User: The target is uncharacterized protein MT1330 from Mycobacterium tuberculosis.

Target sequence: MFTRRFAASMVGTTLTAATLGLAALGFAGTASASSTDEAFLAQLQADGITPPSAARAIKDAHAVCDALDEGHSAKAVIKAVAKATGLSAKGAKTFAVDAASAYCPQYVTSS

Starting antibody Fv, numbered sequentially along each chain: VH: QITLKESGPTLVKPTQTLTLTCTVSGFSLTTSKVHWIRQPPGKALEWLGVILLGGKTYYNAAFMSRLTITKDNSKNQVVLTMNNMDPVDTATYYCARSESALHYIDYWGQGTLVTVSS VL: DIQMTQSPSSLSASVGDRVTITCKASQDIDDDLAWYQQKPGKAPKLLIYDASSRFTGVPDRFSGSGYGTDFTFTISSLQPEDIATYFCQQDDTYPFTFGQGTKLEIK

The two are predicted to dock like this:
Amino acid sequence: MFTRRFAASMVGTTLTAATLGLAALGFAGTASASSTDEAFLAQLQADGITPPSAARAIKDAHAVCDALDEGHSAKAVIKAVAKATGLSAKGAKTFAVDAASAYCPQYVTSS
Amino acid sequence: QITLKESGPTLVKPTQTLTLTCTVSGFSLTTSKVHWIRQPPGKALEWLGVILLGGKTYYNAAFMSRLTITKDNSKNQVVLTMNNMDPVDTATYYCARSESALHYIDYWGQGTLVTVSS
Amino acid sequence: DIQMTQSPSSLSASVGDRVTITCKASQDIDDDLAWYQQKPGKAPKLLIYDASSRFTGVPDRFSGSGYGTDFTFTISSLQPEDIATYFCQQDDTYPFTFGQGTKLEIK
Repeated sequence: MFTRRFAASMVGTTLTAATLGLAALGFAGTASASSTDEAFLAQLQADGITPPSAARAIKDAHAVCDALDEGHSAKAVIKAVAKATGLSAKGAKTFAVDAASAYCPQYVTSS
Repeated sequence: QITLKESGPTLVKPTQTLTLTCTVSGFSLTTSKVHWIRQPPGKALEWLGVILLGGKTYYNAAFMSRLTITKDNSKNQVVLTMNNMDPVDTATYYCARSESALHYIDYWGQGTLVTVSS
Repeated sequence: DIQMTQSPSSLSASVGDRVTITCKASQDIDDDLAWYQQKPGKAPKLLIYDASSRFTGVPDRFSGSGYGTDFTFTISSLQPEDIATYFCQQDDTYPFTFGQGTKLEIK
């Protein structure tokens, strides 16, 4: 579960694709077995979301996909993410989209 | 062009099992939900159930004991099976879709009238 | 199950009139409400989703509003081609449920 510190950290943290050097170093050390996780964490960092830990972010991303698999709407999932993490509605949407793009892309495709 | 089309028998005797097939085109069953809804003549629409992207189903409790919804993604088909038909089940049956993680239904089939008569 | 109570059940209006139809949910459904148009012998067509968003290709004269339990659908200037039955539907909670419909006729 995300904390209020995570939401405040998102507000006070400025991250760019260039600063993903930290995420790139971590990803370089974790090879093909975690390439999806590395891409997800890099995307969060590029979007200015700083989770309490990489493990928590990945767990919560899977929880997003589990909720979608159970038939919950994207709107309901975003609301739940905002409540659980303290992220703004926009931040919660960004997290949910990044999570779904990484782990359940069938829910992000629009037609 | 997004289309859904219901097919199956138009006349069923009481106690028989109804099987309707929804054939879809213009979208994938791996990225859309498909609902079954019916409309008795002159009455309100009734939601019967939904099959999700991954094949999980939810049914209206009023019909749950007699309903099965299945699909074959490669054939673009969703199948409704409704056991123990009764004259009160006479209705126009529709299949309809919701895209991806959206709840709202955007496209409907033309519907098929099923008459249950002894 | 969430009951959807729609009012009126029928109404008659002239071309150019403003038409208002209401829908009340038996419990809070946020803005998870859709409005459909159904012409005789045809399937419903989506007009409004999320209480107030117009679906693709829907003319500006159709609008919706509301949040929670009380919802309103409006046709700002009635046209001859708007003769139909109109339904609200909640898509908040399974089973999805529909209002009984409003039959709209032109005087």

Advisor: All structures and binding changes here are computed predictions, not measurements.

User: What do heavy Thr31Asn, Lys56His and Ala101Leu do together?

Advisor: They give a far poorer predicted binder. Originally, heavy Lys56 forms a salt bridge with target Glu70, heavy Ala101 sits against target Ala74 and Tyr107, and heavy Thr31 grazes target Gln106. The variant has no reliable pose, so the cause is unclear.

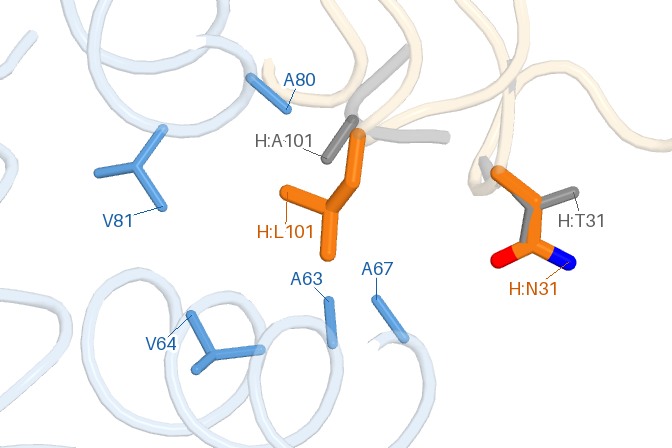
Heavy Ala101Leu and Thr31Asn, old side chains gray and new orange, with target Ala63, Val64, Ala67, Ala80 and Val81 in blue and the old binder overlaid on the new pose. Only one of the repeated predictions is pictured each time, with dashes for its possible hydrogen bonds; a bond that most other predictions lack is treated as absent in the text.

User: And heavy Glu99Thr alone?

Advisor: That is a large predicted loss. Glutamate hydrogen-bonds to target Ser111. The shorter, neutral threonine may lack the reach, though its placement is uncertain.

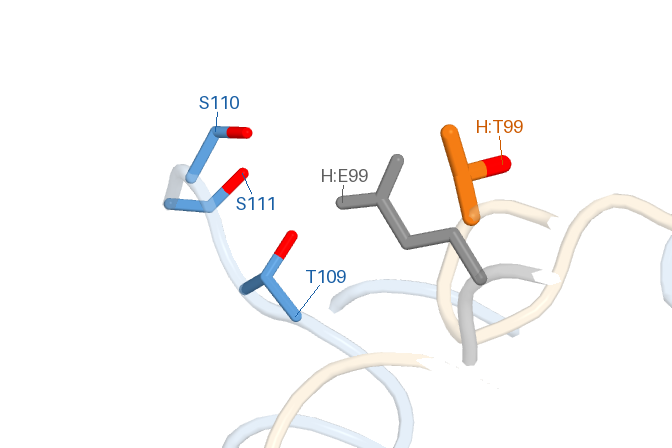
Heavy Glu99Thr with target Thr109, Ser110 and Ser111.

User: What about heavy Leu53Tyr with light Asp31Glu and Asp32Gln?

Advisor: This variant is a much poorer predicted binder. The leucine rests against target Gln106 and Tyr107, and both aspartates pair with target Lys75. Added bulk or lost charge could matter, but no dependable pose emerges.

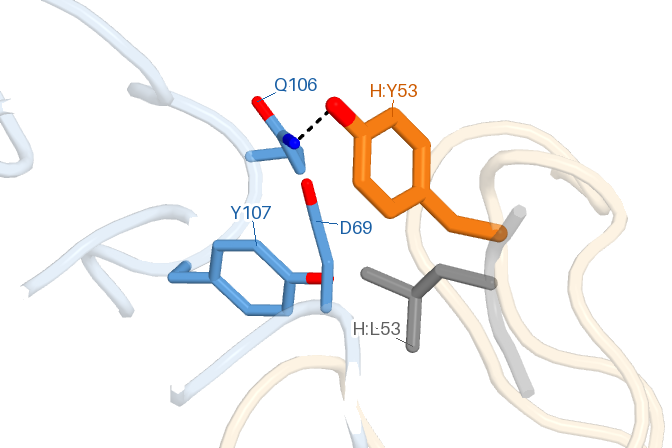
Heavy Leu53Tyr with target Asp69, Gln106 and Tyr107.

User: How do heavy Thr30Tyr and His103Thr fare with light Asp50Gln?

Advisor: The predicted loss is again large. Beforehand, heavy His103 hydrogen-bonds to the backbone of target Gly71 and Ser73, light Asp50 pairs with target Lys75, and heavy Thr30 brushes target Gln106. The new contacts cannot be assigned.

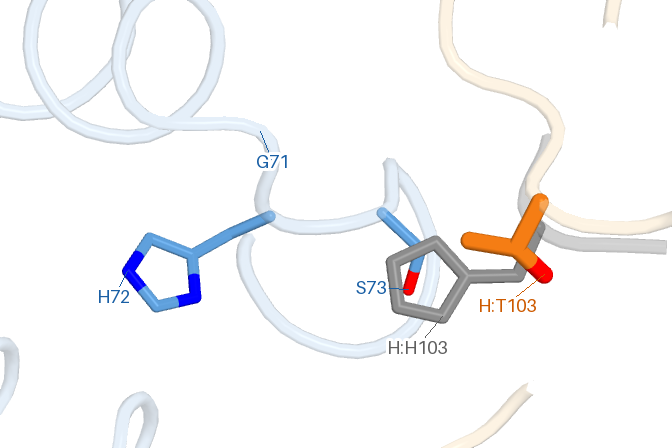
Heavy His103Thr with target Gly71, His72 and Ser73.

User: What of heavy Lys33Tyr and Tyr104Pro with light Asp92Glu?

Advisor: They make a far poorer predicted binder. Heavy Lys33 only grazes target Gly71, and the other two lack steady contacts. Proline might distort heavy CDR3, but without a trustworthy pose that is conjecture.

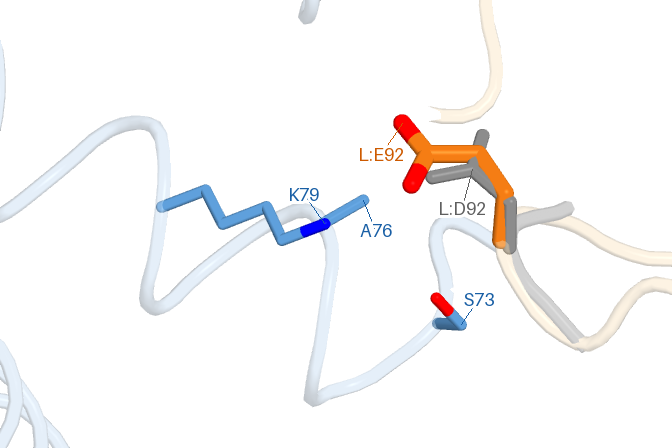
Light Asp92Glu with target Ser73, Ala76 and Lys79, the old binder overlaid on the new pose.

User: And heavy Thr30Asn with light Asp30Tyr and Asp32Tyr?

Advisor: The result is a predicted loss. Light Tyr30 gives up the salt bridge to target Lys79, while light Tyr32 lies against target Lys75 without pairing with its charge. Heavy position 30 still skims target Gln106. Added contacts from heavy Tyr58 and Ser100 apparently cannot make up for the lost bridges.

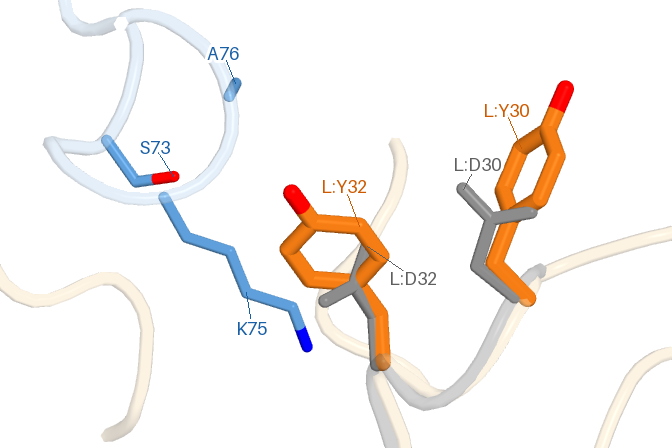
Light Asp32Tyr and Asp30Tyr with target Ser73, Lys75 and Ala76, the old binder overlaid on the new pose.

User: What does light Asp50Gln do by itself?

Advisor: It causes a large predicted loss, leaving the starting design as the running best. Neutral glutamine cannot keep the salt bridge to target Lys75, and the pose becomes uncertain. That charge probably matters, and this replacement could suffice to explain the earlier variant containing it.

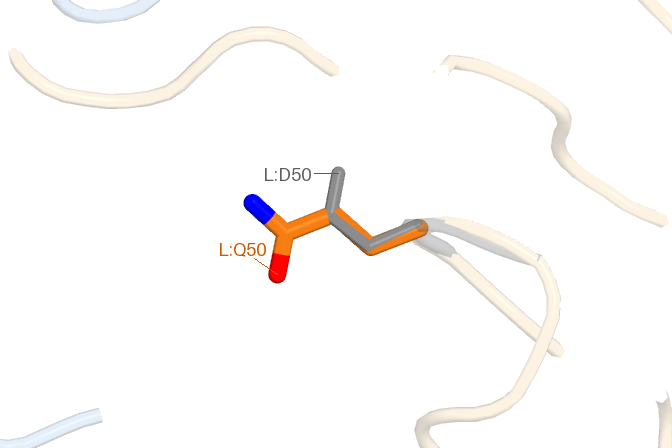
Light Asp50Gln, the old binder overlaid on the new pose.

User: How about heavy Gly54Lys and Leu102Glu with light Thr93Ser?

Advisor: This is a better predicted binder, and all three replacements enter the running best. Where glycine has no steady contact, heavy Lys54 reaches target Asp69, lying against it and forming a salt bridge. That is the likeliest contributor, since the other two positions lack steady contacts before and after.

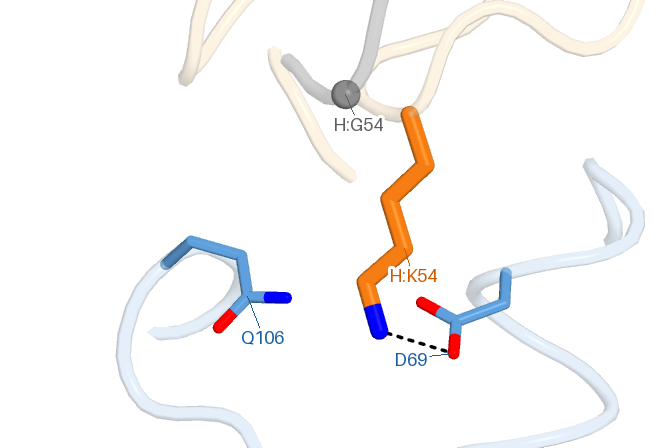
Heavy Gly54Lys with target Asp69 and Gln106.

User: What follows from heavy Tyr58Arg, Glu99Asp and Ala101Ser?

Advisor: A predicted loss follows. Heavy Arg58 keeps a hydrogen bond to the backbone of target Glu70 and trades the side-chain one for a salt bridge. However, heavy Asp99 loosens its contact with target Thr109, and heavy Ser101 keeps its backbone bond but stops nestling against target Ala74 and Tyr107. The lost packing may outweigh the new charge pair.

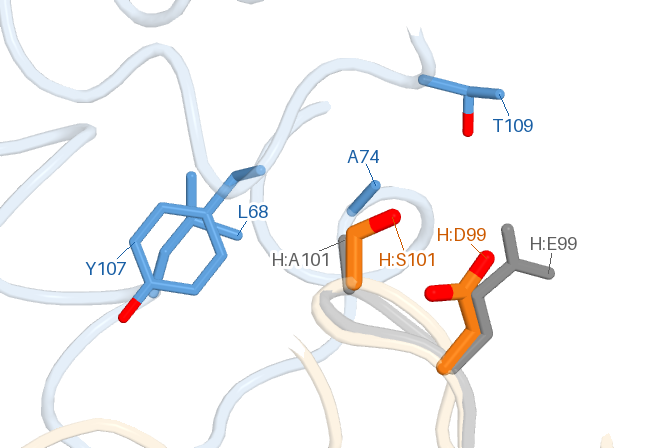
Heavy Ala101Ser and Glu99Asp with target Leu68, Ala74, Tyr107 and Thr109.

User: And light Ser53Thr?

Advisor: Predicted binding is essentially unchanged, so the running best keeps serine. Neither side chain steadily touches the target, which may be why the extra methyl group matters little.

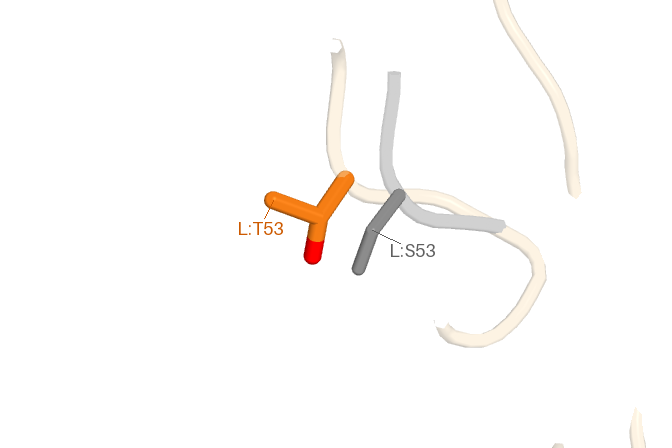
Light Ser53Thr in close-up.

User: What about heavy Lys33Asn, Ser100His and Ala101Leu?

Advisor: Together they bring a large predicted loss. Heavy His100 adds a hydrogen bond to the backbone of target Leu68, heavy Leu101 retains alanine's contacts, and heavy Asn33 loses a faint touch on target Gly71. Meanwhile heavy Leu52, Leu53 and Lys54 each lose packing, suggesting that a bulkier CDR3 unseats CDR2.

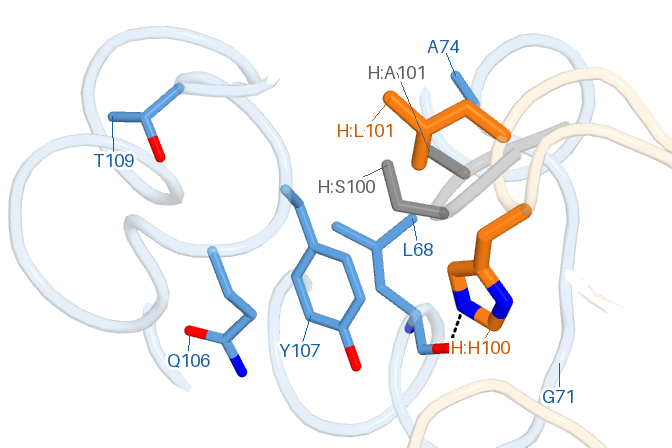
Heavy Ala101Leu and Ser100His with target Leu68, Gly71, Ala74 and Tyr107.

User: What happens with heavy Lys54Ala?

Advisor: It gives a poorer predicted binder. Alanine loses both the packing and the salt bridge with target Asp69, and some contacts elsewhere lapse. This single replacement supports lysine's part in the earlier gain.

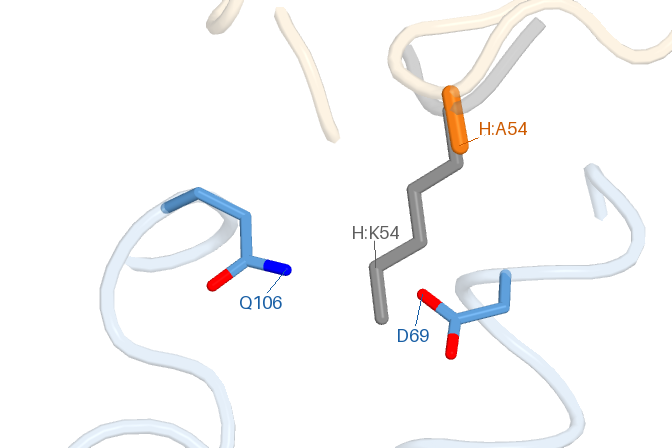
Heavy Lys54Ala with target Asp69 and Gln106.

User: And heavy Ala101Ser and Ile105Leu with light Ser93Thr?

Advisor: The variant is a far poorer predicted binder. Heavy Ser101 keeps its backbone bond but loses packing against target Ala74 and Tyr107. The pose shifts, moving heavy Leu53 from target Gln106 and Tyr107 to Glu70. The other two positions have no steady contacts either way, so heavy Ser101 is a suspect, though not isolated.

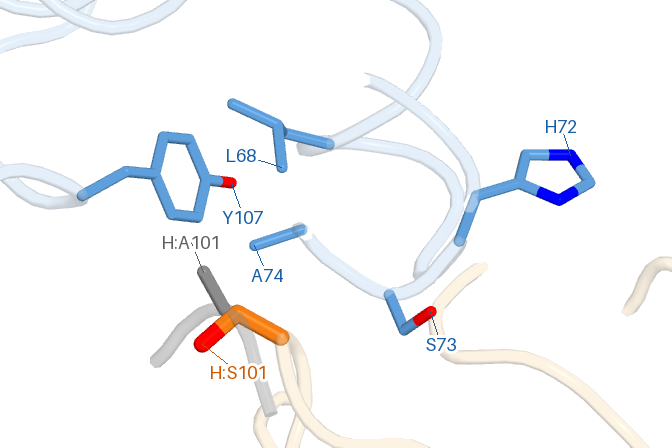
Heavy Ala101Ser with target Leu68, Ala74 and Tyr107.

User: How does light Asp32Glu fare?

Advisor: It is a predicted loss. The salt bridge to target Lys75 survives, but heavy Leu52, Lys56 and Ala101 each lose some packing. Accommodating one extra methylene may nudge the rest of the interface out of place.

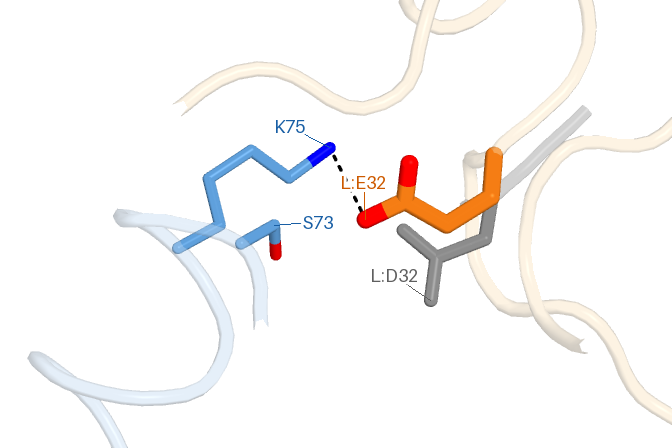
Light Asp32Glu with target Ser73 and Lys75.

User: What of heavy Thr31Val, Ser32Ala and Tyr58His?

Advisor: They bring a predicted gain and all join the running best. Heavy Val31 settles against target Gln106, which threonine only grazes. Heavy His58 keeps just the bond to the backbone of target Glu70, and heavy position 32 still lacks steady contact. Heavy Ser100 and light Tyr94 gain hydrogen bonds to the target backbone at Gln106 and Gly71, respectively. The fit may be closer, but no single replacement can take the credit.

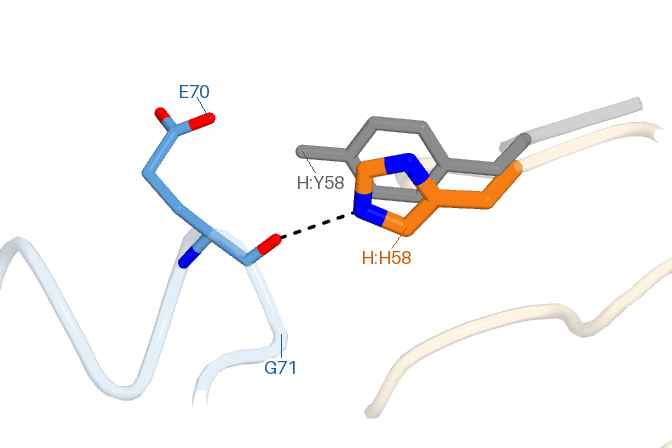
Heavy Tyr58His with target Glu70 and Gly71.

User: And heavy Ile105Leu alone?

Advisor: It yields a better predicted binder, which becomes the running best. Neither residue steadily touches the target, so contacts do not explain the gain. Its earlier appearance in a losing variant shows how a combination can hide a useful replacement.

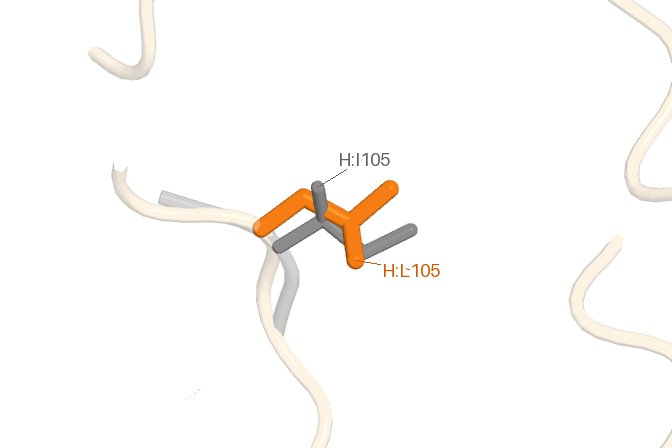
Heavy Ile105Leu in close-up.

User: What do heavy Val31Thr, Glu99Asp and Ala101Ser do?

Advisor: They produce a predicted loss. In the running best, heavy Val31 and Glu99 only brush the target, whereas both new residues hydrogen-bond to target Ser110. Heavy Ser101 keeps its hold on target Ala74 and adds contacts with target Tyr107. These additions do not explain the loss, although stripping water from polar groups may carry a cost.

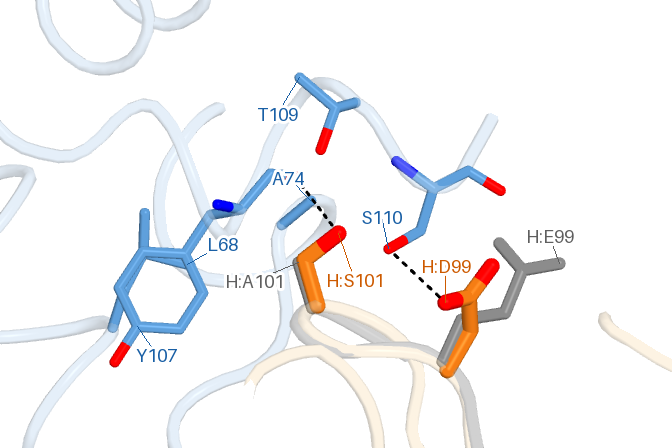
Heavy Ala101Ser and Glu99Asp with target Ala74, Tyr107, Thr109 and Ser110.

User: How about heavy Val31Thr and His58Arg with light Ser93Thr?

Advisor: Predicted binding stays about level, and the running best stands. Arginine bonds to the backbone of target Glu70 as histidine does, heavy position 31 still grazes target Gln106, and light position 93 remains without a steady partner.

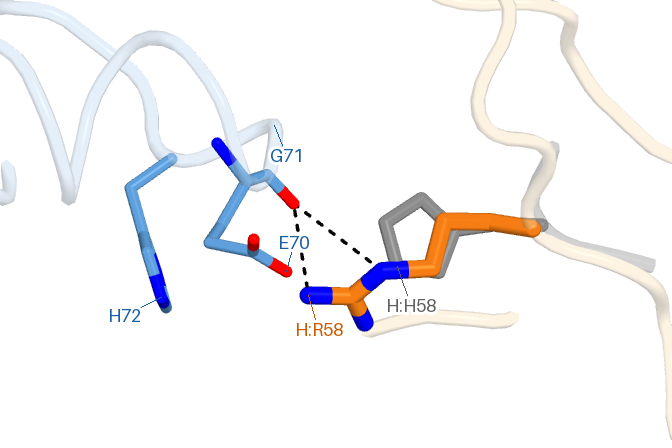
Heavy His58Arg with target Glu70, Gly71 and His72.

User: And heavy Val31Asn, Ala101Leu and Glu102Leu?

Advisor: That variant is a much poorer predicted binder. Heavy Leu101 adds packing against target Leu68 and Tyr107, but heavy Asn31, Leu53 and Ser100 lose contacts with target Gln106, and heavy Ser100 also leaves target Tyr107. Heavy position 102 has no steady contact either way. The larger side chain at heavy 101 may gain its contacts at its neighbours' expense.

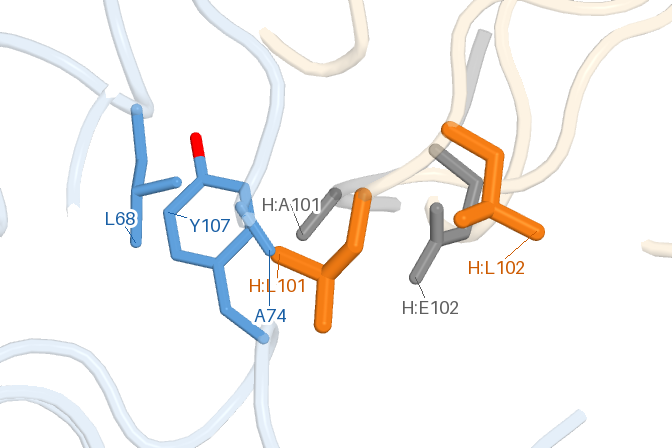
Heavy Ala101Leu and Glu102Leu with target Leu68, Ala74 and Tyr107.

User: Which design is best overall?

Advisor: It carries heavy Thr31Val, Ser32Ala, Gly54Lys, Tyr58His, Leu102Glu and Ile105Leu, plus light Thr93Ser. It is a far better predicted binder than the start, with a confidently modelled interface.

Its sequence: VH: QITLKESGPTLVKPTQTLTLTCTVSGFSLTVAKVHWIRQPPGKALEWLGVILLKGKTHYNAAFMSRLTITKDNSKNQVVLTMNNMDPVDTATYYCARSESAEHYLDYWGQGTLVTVSS VL: DIQMTQSPSSLSASVGDRVTITCKASQDIDDDLAWYQQKPGKAPKLLIYDASSRFTGVPDRFSGSGYGTDFTFTISSLQPEDIATYFCQQDDSYPFTFGQGTKLEIK

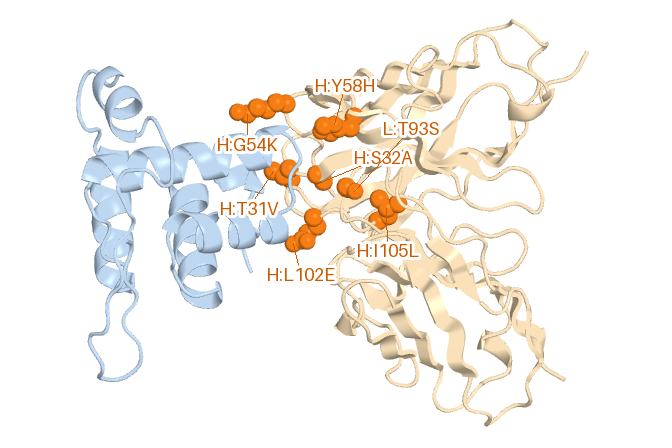
The whole final complex, target pale blue and binder pale orange, with side chains that differ from the start as orange spheres.

User: What does this target want from a binder?

Advisor: The predictions favor matched charges in two places: light Asp31, Asp32 and Asp50 around target Lys75, with light Asp30 at target Lys79, and heavy Lys54 opposite target Asp69. They also favor keeping the nonpolar packing of heavy Leu52 against target Glu70 and Gly71, and of heavy Leu53 against target Gln106 and Tyr107.

Much of the remaining interface is hydrogen bonding to the target's backbone: heavy His58 to Glu70, heavy Ser100 to Gln106, heavy Ala101 to Ala74, heavy His103 to Gly71 and Ser73, and light Tyr94 to Gly71. Small, nonpolar alanine looks preferable at heavy 101, since every variant with leucine or serine there loses, although none changes that position alone. Leucine is favored at heavy 105 and glutamate at heavy 99, despite little or no final contact.

The predictions argue against neutralizing those light-chain aspartates, lengthening light Asp32 or enlarging the heavy CDR3 tip, and against treating an extra contact as a gain without checking what moves elsewhere.